Client: My target is the cold shock protein of Arthrobacter globiformis: MAQGTVKWFNAEKGFGFITPDDSDGDVFVHYSEIQTGGFKTLDENARVQFEIGQGAKGPQATGVTLV

The starting design is an 81-residue minibinder: SLIEAFDMLIVFIEQALKDPSYRVKVRGFYRDLEREARGRPEIREAAKRAFERVRREGATRETLEEFLRDLEELLRELEAQ

Structure prediction before any mutation:
């Protein structure tokens, strides 16, 4: 379980990147992993909690919730 | 989907032009597009040709701008069918 800050999220295309607290490497997030109920979007600089998994594009965030 | 893969790659390249730290990830997004295009060989080959300079010369401003232009043209052609 990791925490981080949303670096950017393109709501129209449904993806973005999160900067984990303990890493310089940004992690890909797809809107389908957002578990905030209602809107499947993330605001820039929002604080989030997530798991890191591996996908075709490299590391990606899963189970993303707001903190 | 193939259209979604084009959209994601295009948006990602735009971000990589703004923030060079993302350029290392361009190949991963391209491979996703290549996989989504496996049933459309003419599109897959056109995307491969568009990616060739990035593959050979690296993800520079010039190669990414050329790749972006080629991808936008391919997407317009795909959407017109």
């Amino acid at each position: 379980m990791a925490q981080g800050t949303v670096k950017w999220f393109n709501a129209e295309k449904g993806f973005g990147f999160i900067t984990p607290d303990d890493s310089d490497g940004d992690v890909f997030v797809h809107y389908s992993e957002i578990q905030t109920g209602g809107f499947k979007t993330l605001d820039e600089n929002a604080r989030v909690q997530f798991e890191i998994g591996q996908g075709a594009k490299g590391p990606q965030a899963t189970g993303v919730t707001l903190v | 989907s193939l259209i979604e893969a084009f959209d994601m790659l295009i948006v990602f390249i735009e971000q990589a032009l703004k923030d060079p730290s993302y350029r290392v990830k361009v190949r991963g997004f391209y491979r996703d597009l290549e996989r989504e295009a496996r049933g459309r060989p003419e599109i897959r080959e056109a995307a491969k040709r568009a990616f060739e300079r990035v593959r050979r010369e690296g993800a520079t401003r010039e190669t990414l701008e050329e790749f972006l232009r080629d991808l936008e043209e391919l997407l317009r052609e795909l959407e017109a069918q």

How does it sit?

Consultant: All structures and binding effects here come from computation, with nothing measured. Two binder helices cover the target's aromatic strands. On helix 1, M8, V11, F12 and Q15 share target W8, F15, F17 and F28. On helix 2, Y22, K25 and F29 gather around target F17. Binder D7, D19 and D32 form salt bridges with target K13, K7 and K57, respectively. Each edited binder is compared with the best so far, called the reference.

Client: Binder K25 touches target F17 and hydrogen-bonds to the backbone of target D26. What is the expected effect of K25W?

Consultant: It is expected to enhance binding, and becomes the reference. Tryptophan keeps target F17 and adds F28, K57, G58 and P59. Its broad ring probably buries surface that lysine leaves open.

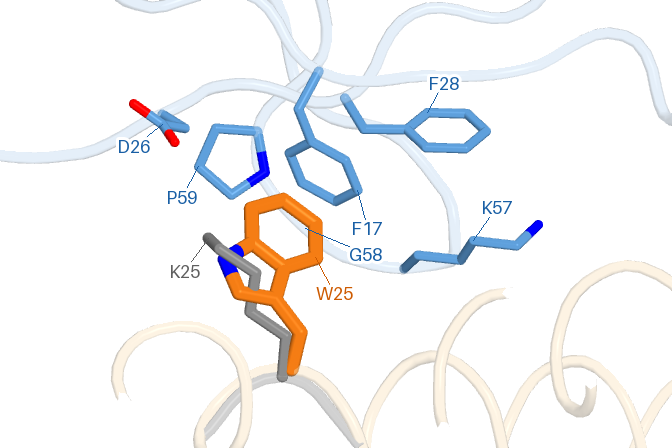
K25W is shown with the old side chain gray, the new one orange, and target residues, including F17, F28 and P59, blue. Only one of the repeated predictions is pictured each time, with dashes for its possible hydrogen bonds; a bond that most other predictions lack is treated as absent in the text.

Client: W25Q replaces that ring between target F17 and P59. Before I order it, does it hurt binding?

Consultant: Yes, predicted binding suffers greatly. Glutamine only grazes target F17 and D26, and binder Y22 loses its hydrogen bond to D26. A smaller, polar group apparently cannot fill the space.

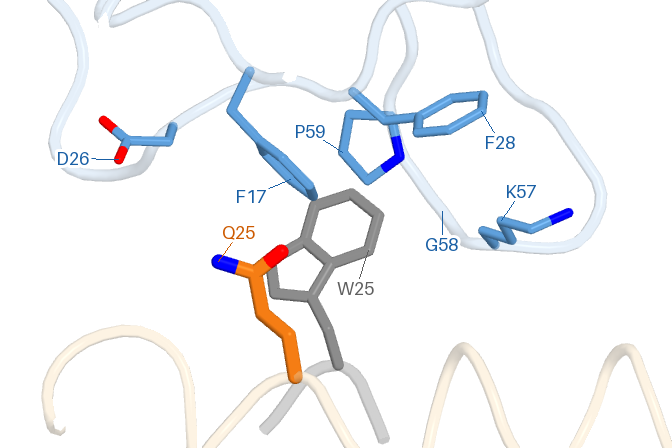
W25Q is shown with target F17, D26, F28 and P59.

Client: Binder Q15 rests against target W8. Does Q15L tighten or loosen the modelled complex?

Consultant: It loosens the modelled complex considerably. Leucine still meets target W8, and binder Y22 gains a hydrogen bond to target K7, but binder D7, M8 and D19 lose their links to target K13, F28 and K7, respectively. A branched, nonpolar side chain may shift how helix 1 sits.

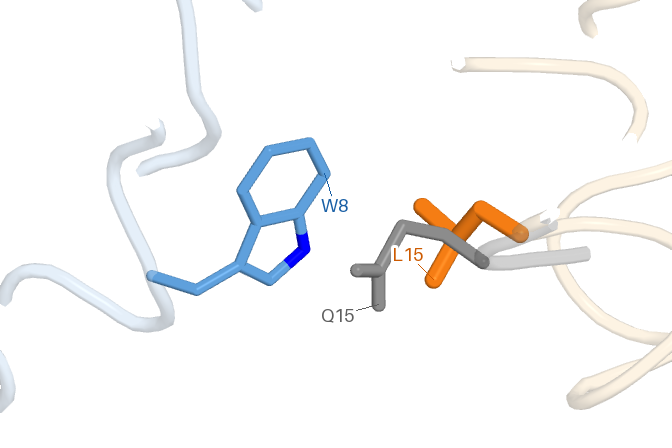
Q15L is shown beside target W8.

Client: Binder Y22 touches target K7 and F17 and hydrogen-bonds to target W8 and D26. Y22L would impair recognition: true?

Consultant: Not true; predicted recognition improves, and Y22L joins the reference. Leucine gives up those hydrogen bonds but stays against target W8 and F17. Binder S21 now hydrogen-bonds to target K7, and binder W25 reaches target V27, suggesting that the smaller residue lets helix 2 settle closer.

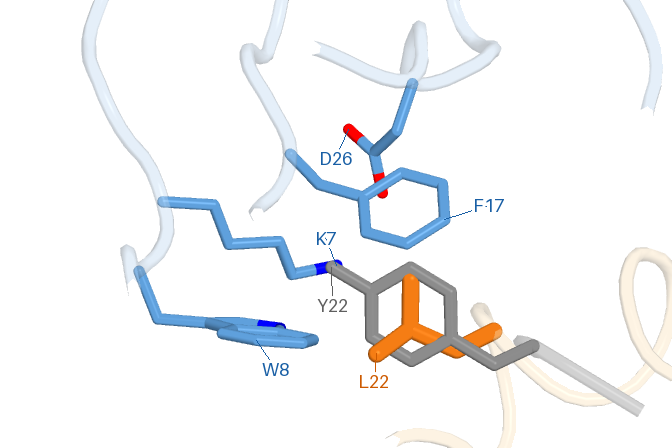
Y22L is shown with target K7, W8, F17 and D26.

Client: Binder Q15 meets target W8, and binder D32 pairs with target K57, while binder R31 and K48 make no lasting contact. Say what Q15R/R31E/D32E/K48R does to the interaction.

Consultant: Nothing notable; the computed interaction holds and the reference stays. Binder R15 keeps target W8, and binder E32 touches target K57 without the salt bridge. The individual effects could be small or could cancel.

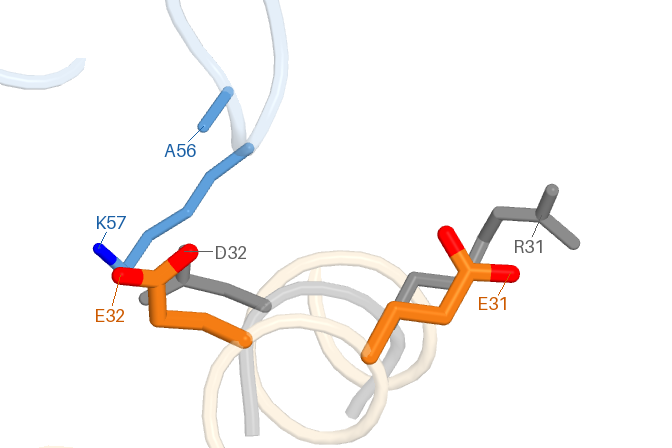
D32E and R31E are shown with target A56 and K57.

Client: Binder M8, W25 and F29 together cover target F15, F17 and F28, with binder Q15 on target W8. Does M8V/Q15N/W25M/F29M reduce binding?

Consultant: Yes, predicted binding falls sharply, and the binder has no reliable placement. Removing both aromatic rings is a plausible cause, but this design isolates no single edit.

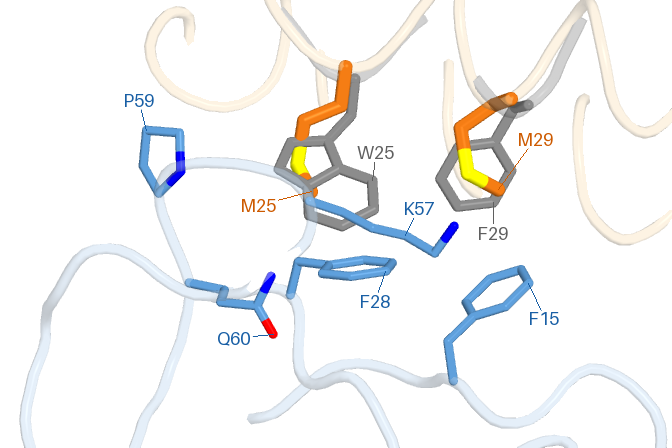
W25M and F29M are shown near target F15, F28, K57 and P59, with the old binder laid onto the new pose.

Client: Binder W25 spans target F17, V27, F28 and K57 through P59. What should I expect from W25L?

Consultant: It is expected to diminish binding greatly. Leucine retains only target F17, and binder S21 loses its hydrogen bond to target K7. Being hydrophobic seems insufficient without tryptophan's reach.

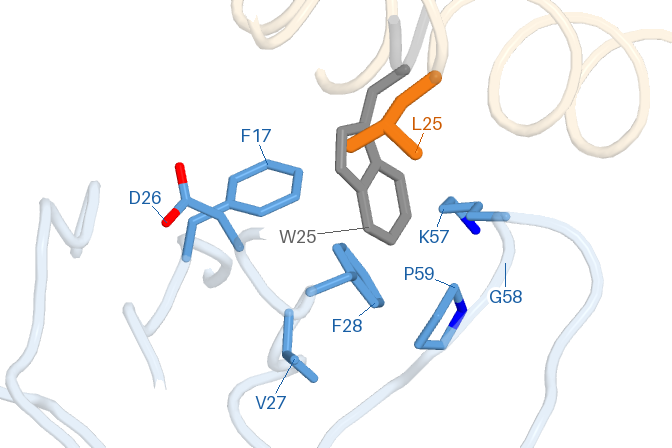
W25L is shown with target F17, V27, F28 and P59.

Client: Q15W/S21Q/W25Y/F29Y changes residues touching target W8, K7 and the patch around F17 and F28. Would it hurt binding if I ordered it?

Consultant: Yes, predicted binding suffers badly. No trustworthy arrangement emerges, so contacts cannot assign blame. Keeping binder positions 25 and 29 aromatic is not enough in this combination.

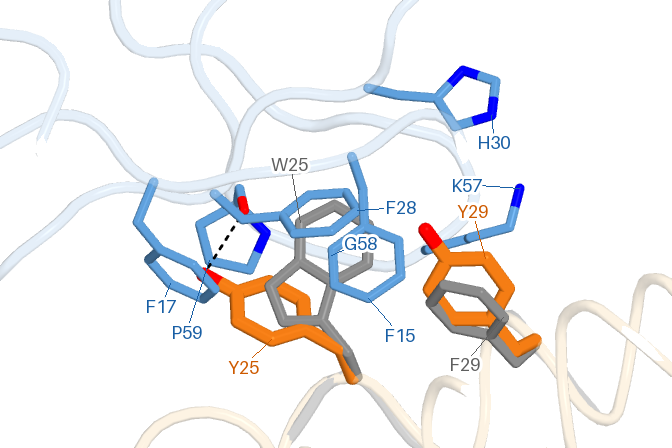
W25Y and F29Y are shown near target F15, F17, F28 and H30, with the old binder superimposed on the new pose.

Client: With L22 in the binder, Q15 still lies against target W8. Does Q15L tighten or loosen this complex?

Consultant: It loosens the modelled complex severely, this time leaving the docking uncertain. Leucine fares poorly in both backgrounds, perhaps because this position suits a flexible chain with a polar tip.

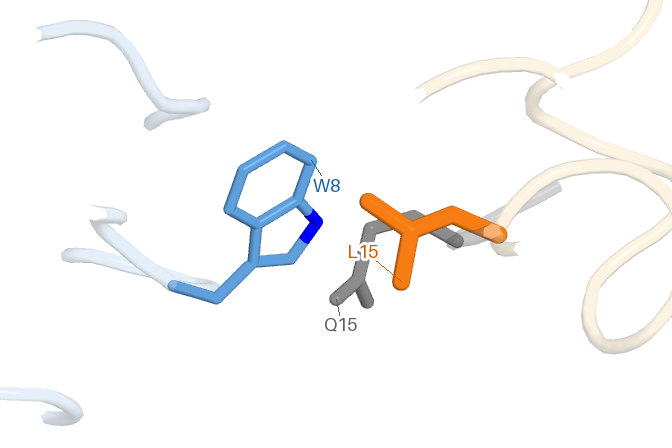
Q15L is shown next to target W8.

Client: Binder D32 forms a salt bridge with target K57. D32E alone would impair recognition: true?

Consultant: Not true; predicted recognition stays steady, and the reference is unchanged. Glutamate touches target K57 without the bridge, while binder V11 gains target W8. That bridge seems dispensable.

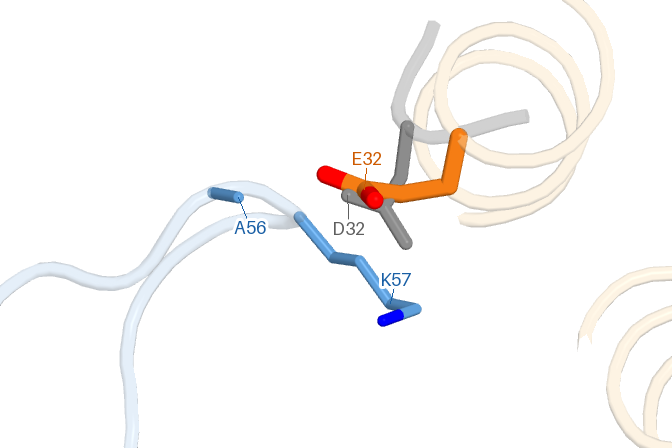
D32E is shown with target A56 and K57.

Client: Binder L22 nestles against target W8 and F17. Say what L22I does.

Consultant: It loosens the predicted interaction. Isoleucine touches the same residues, so the contacts do not explain the loss. Branching nearer the backbone may suit the helix or the local fit less well.

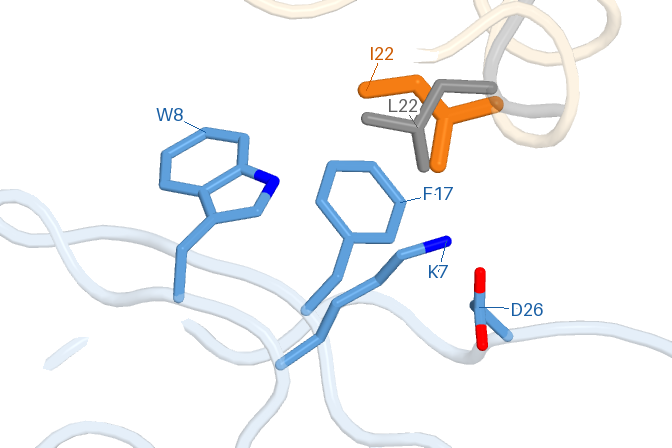
L22I is shown with target K7, W8, F17 and D26.

Client: Binder F29 lies among target F15, F17, F28 and K57. Does F29L reduce binding?

Consultant: Yes, it greatly reduces predicted binding, leaving no dependable pose. The flat ring probably anchors the binder among the target's phenylalanines in a way leucine cannot.

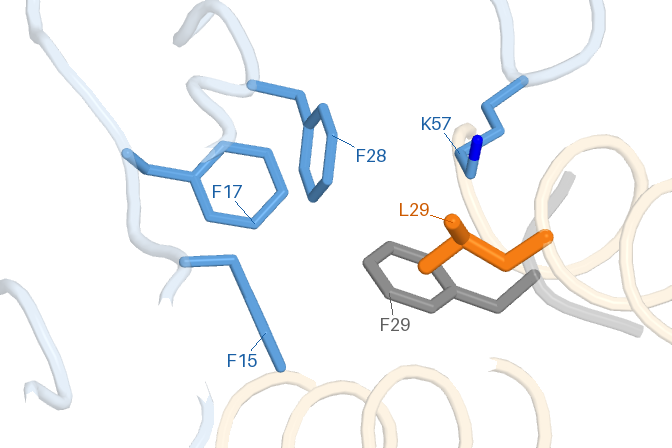
F29L is shown with target F15, F17, F28 and K57.

Client: Binder D7 pairs with target K13, binder F12 touches target F15 and F17, and binder Q15 meets target W8. Binder V24 has no stable contact. What is the expected effect of D7E/F12L/Q15R/V24P?

Consultant: It is expected to enhance binding, and all four edits enter the reference. E7 keeps the salt bridge, L12 retains target F17, R15 stays on target W8, and P24 remains off the interface. Binder V11 trades target N10 and K13 for W8, and binder D32 gains target A56. The helices may seat better, but no single edit can take credit.

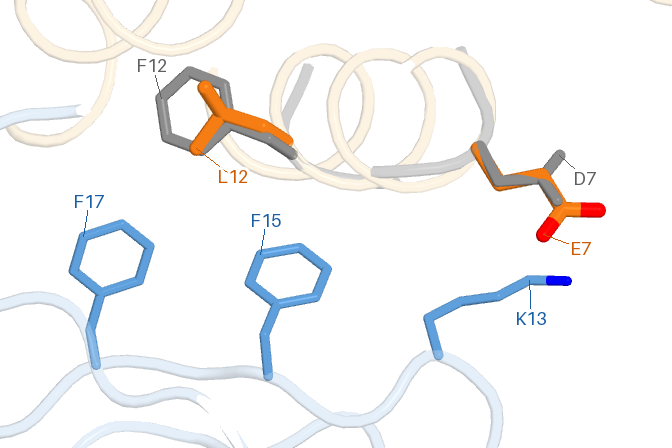
F12L and D7E are shown with target K13, F15 and F17.

Client: Binder I13, E14 and E52 lack persistent contacts, while W25 still covers the target patch around F17, F28 and P59. Before I order I13V/E14K/W25S/E52A, does it hurt binding?

Consultant: Yes, predicted binding suffers. Serine reaches only target F17, although binder V11, S21 and L22 pick up target N10, D26 and K7, respectively. Losing tryptophan is the likely cost, judging from the earlier single edits, but the others may contribute.

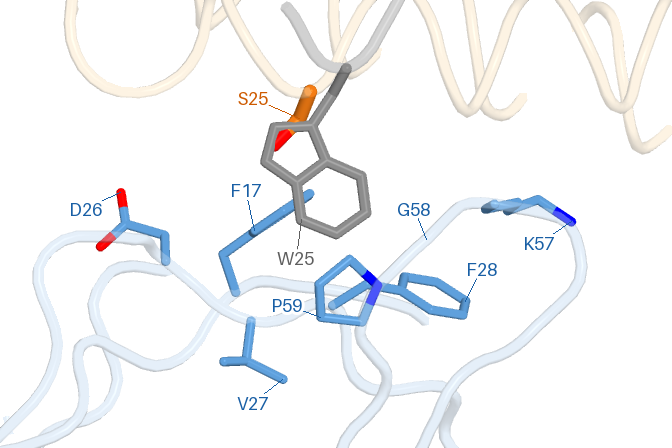
W25S is shown with target F17, V27, F28 and P59.

Client: Binder D32 now touches target A56 as well as bridging to K57. Does D32E tighten or loosen the complex here?

Consultant: Neither; modelled binding is about the same, so D32 stays. Glutamate keeps target K57 but loses the bridge and A56. Binder R31 gains a hydrogen bond to the backbone of target A56, which may compensate.

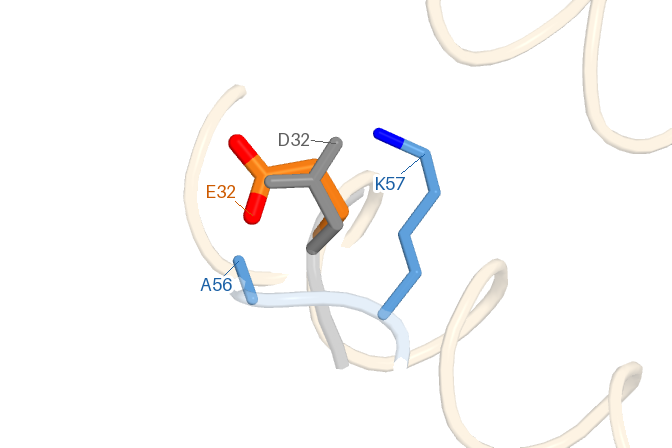
D32E is shown beside target A56 and K57.

Client: Which design is best overall?

Consultant: The one carrying D7E/F12L/Q15R/Y22L/V24P/K25W, predicted to bind far better than the start, with a confidently modelled interface: SLIEAFEMLIVLIERALKDPSLRPWVRGFYRDLEREARGRPEIREAAKRAFERVRREGATRETLEEFLRDLEELLRELEAQ

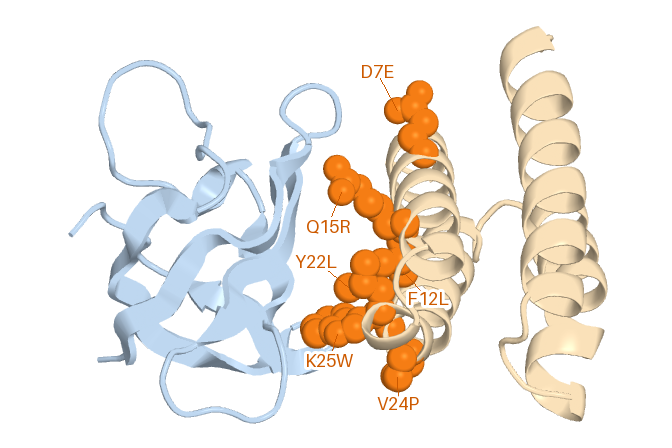
The final complex is shown with the target pale blue, the binder pale orange, and side chains that differ from the start as orange spheres.

Client: What does this target want from a binder?

Consultant: The predictions favor large rings over its aromatic face: tryptophan at binder position 25, reaching from target F17 and F28 to P59, and phenylalanine at 29. Beside target W8, they favor leucine at binder position 22 and a long, polar-tipped glutamine or arginine at 15. Binder M8, V11 and L12 complete the nonpolar cover. Around it, acidic residues at binder positions 7, 19 and 32 face target lysines, with aspartate or glutamate serving about equally at 32.

The predictions argue against shrinking binder W25 or F29, placing leucine at 15, or using isoleucine at 22.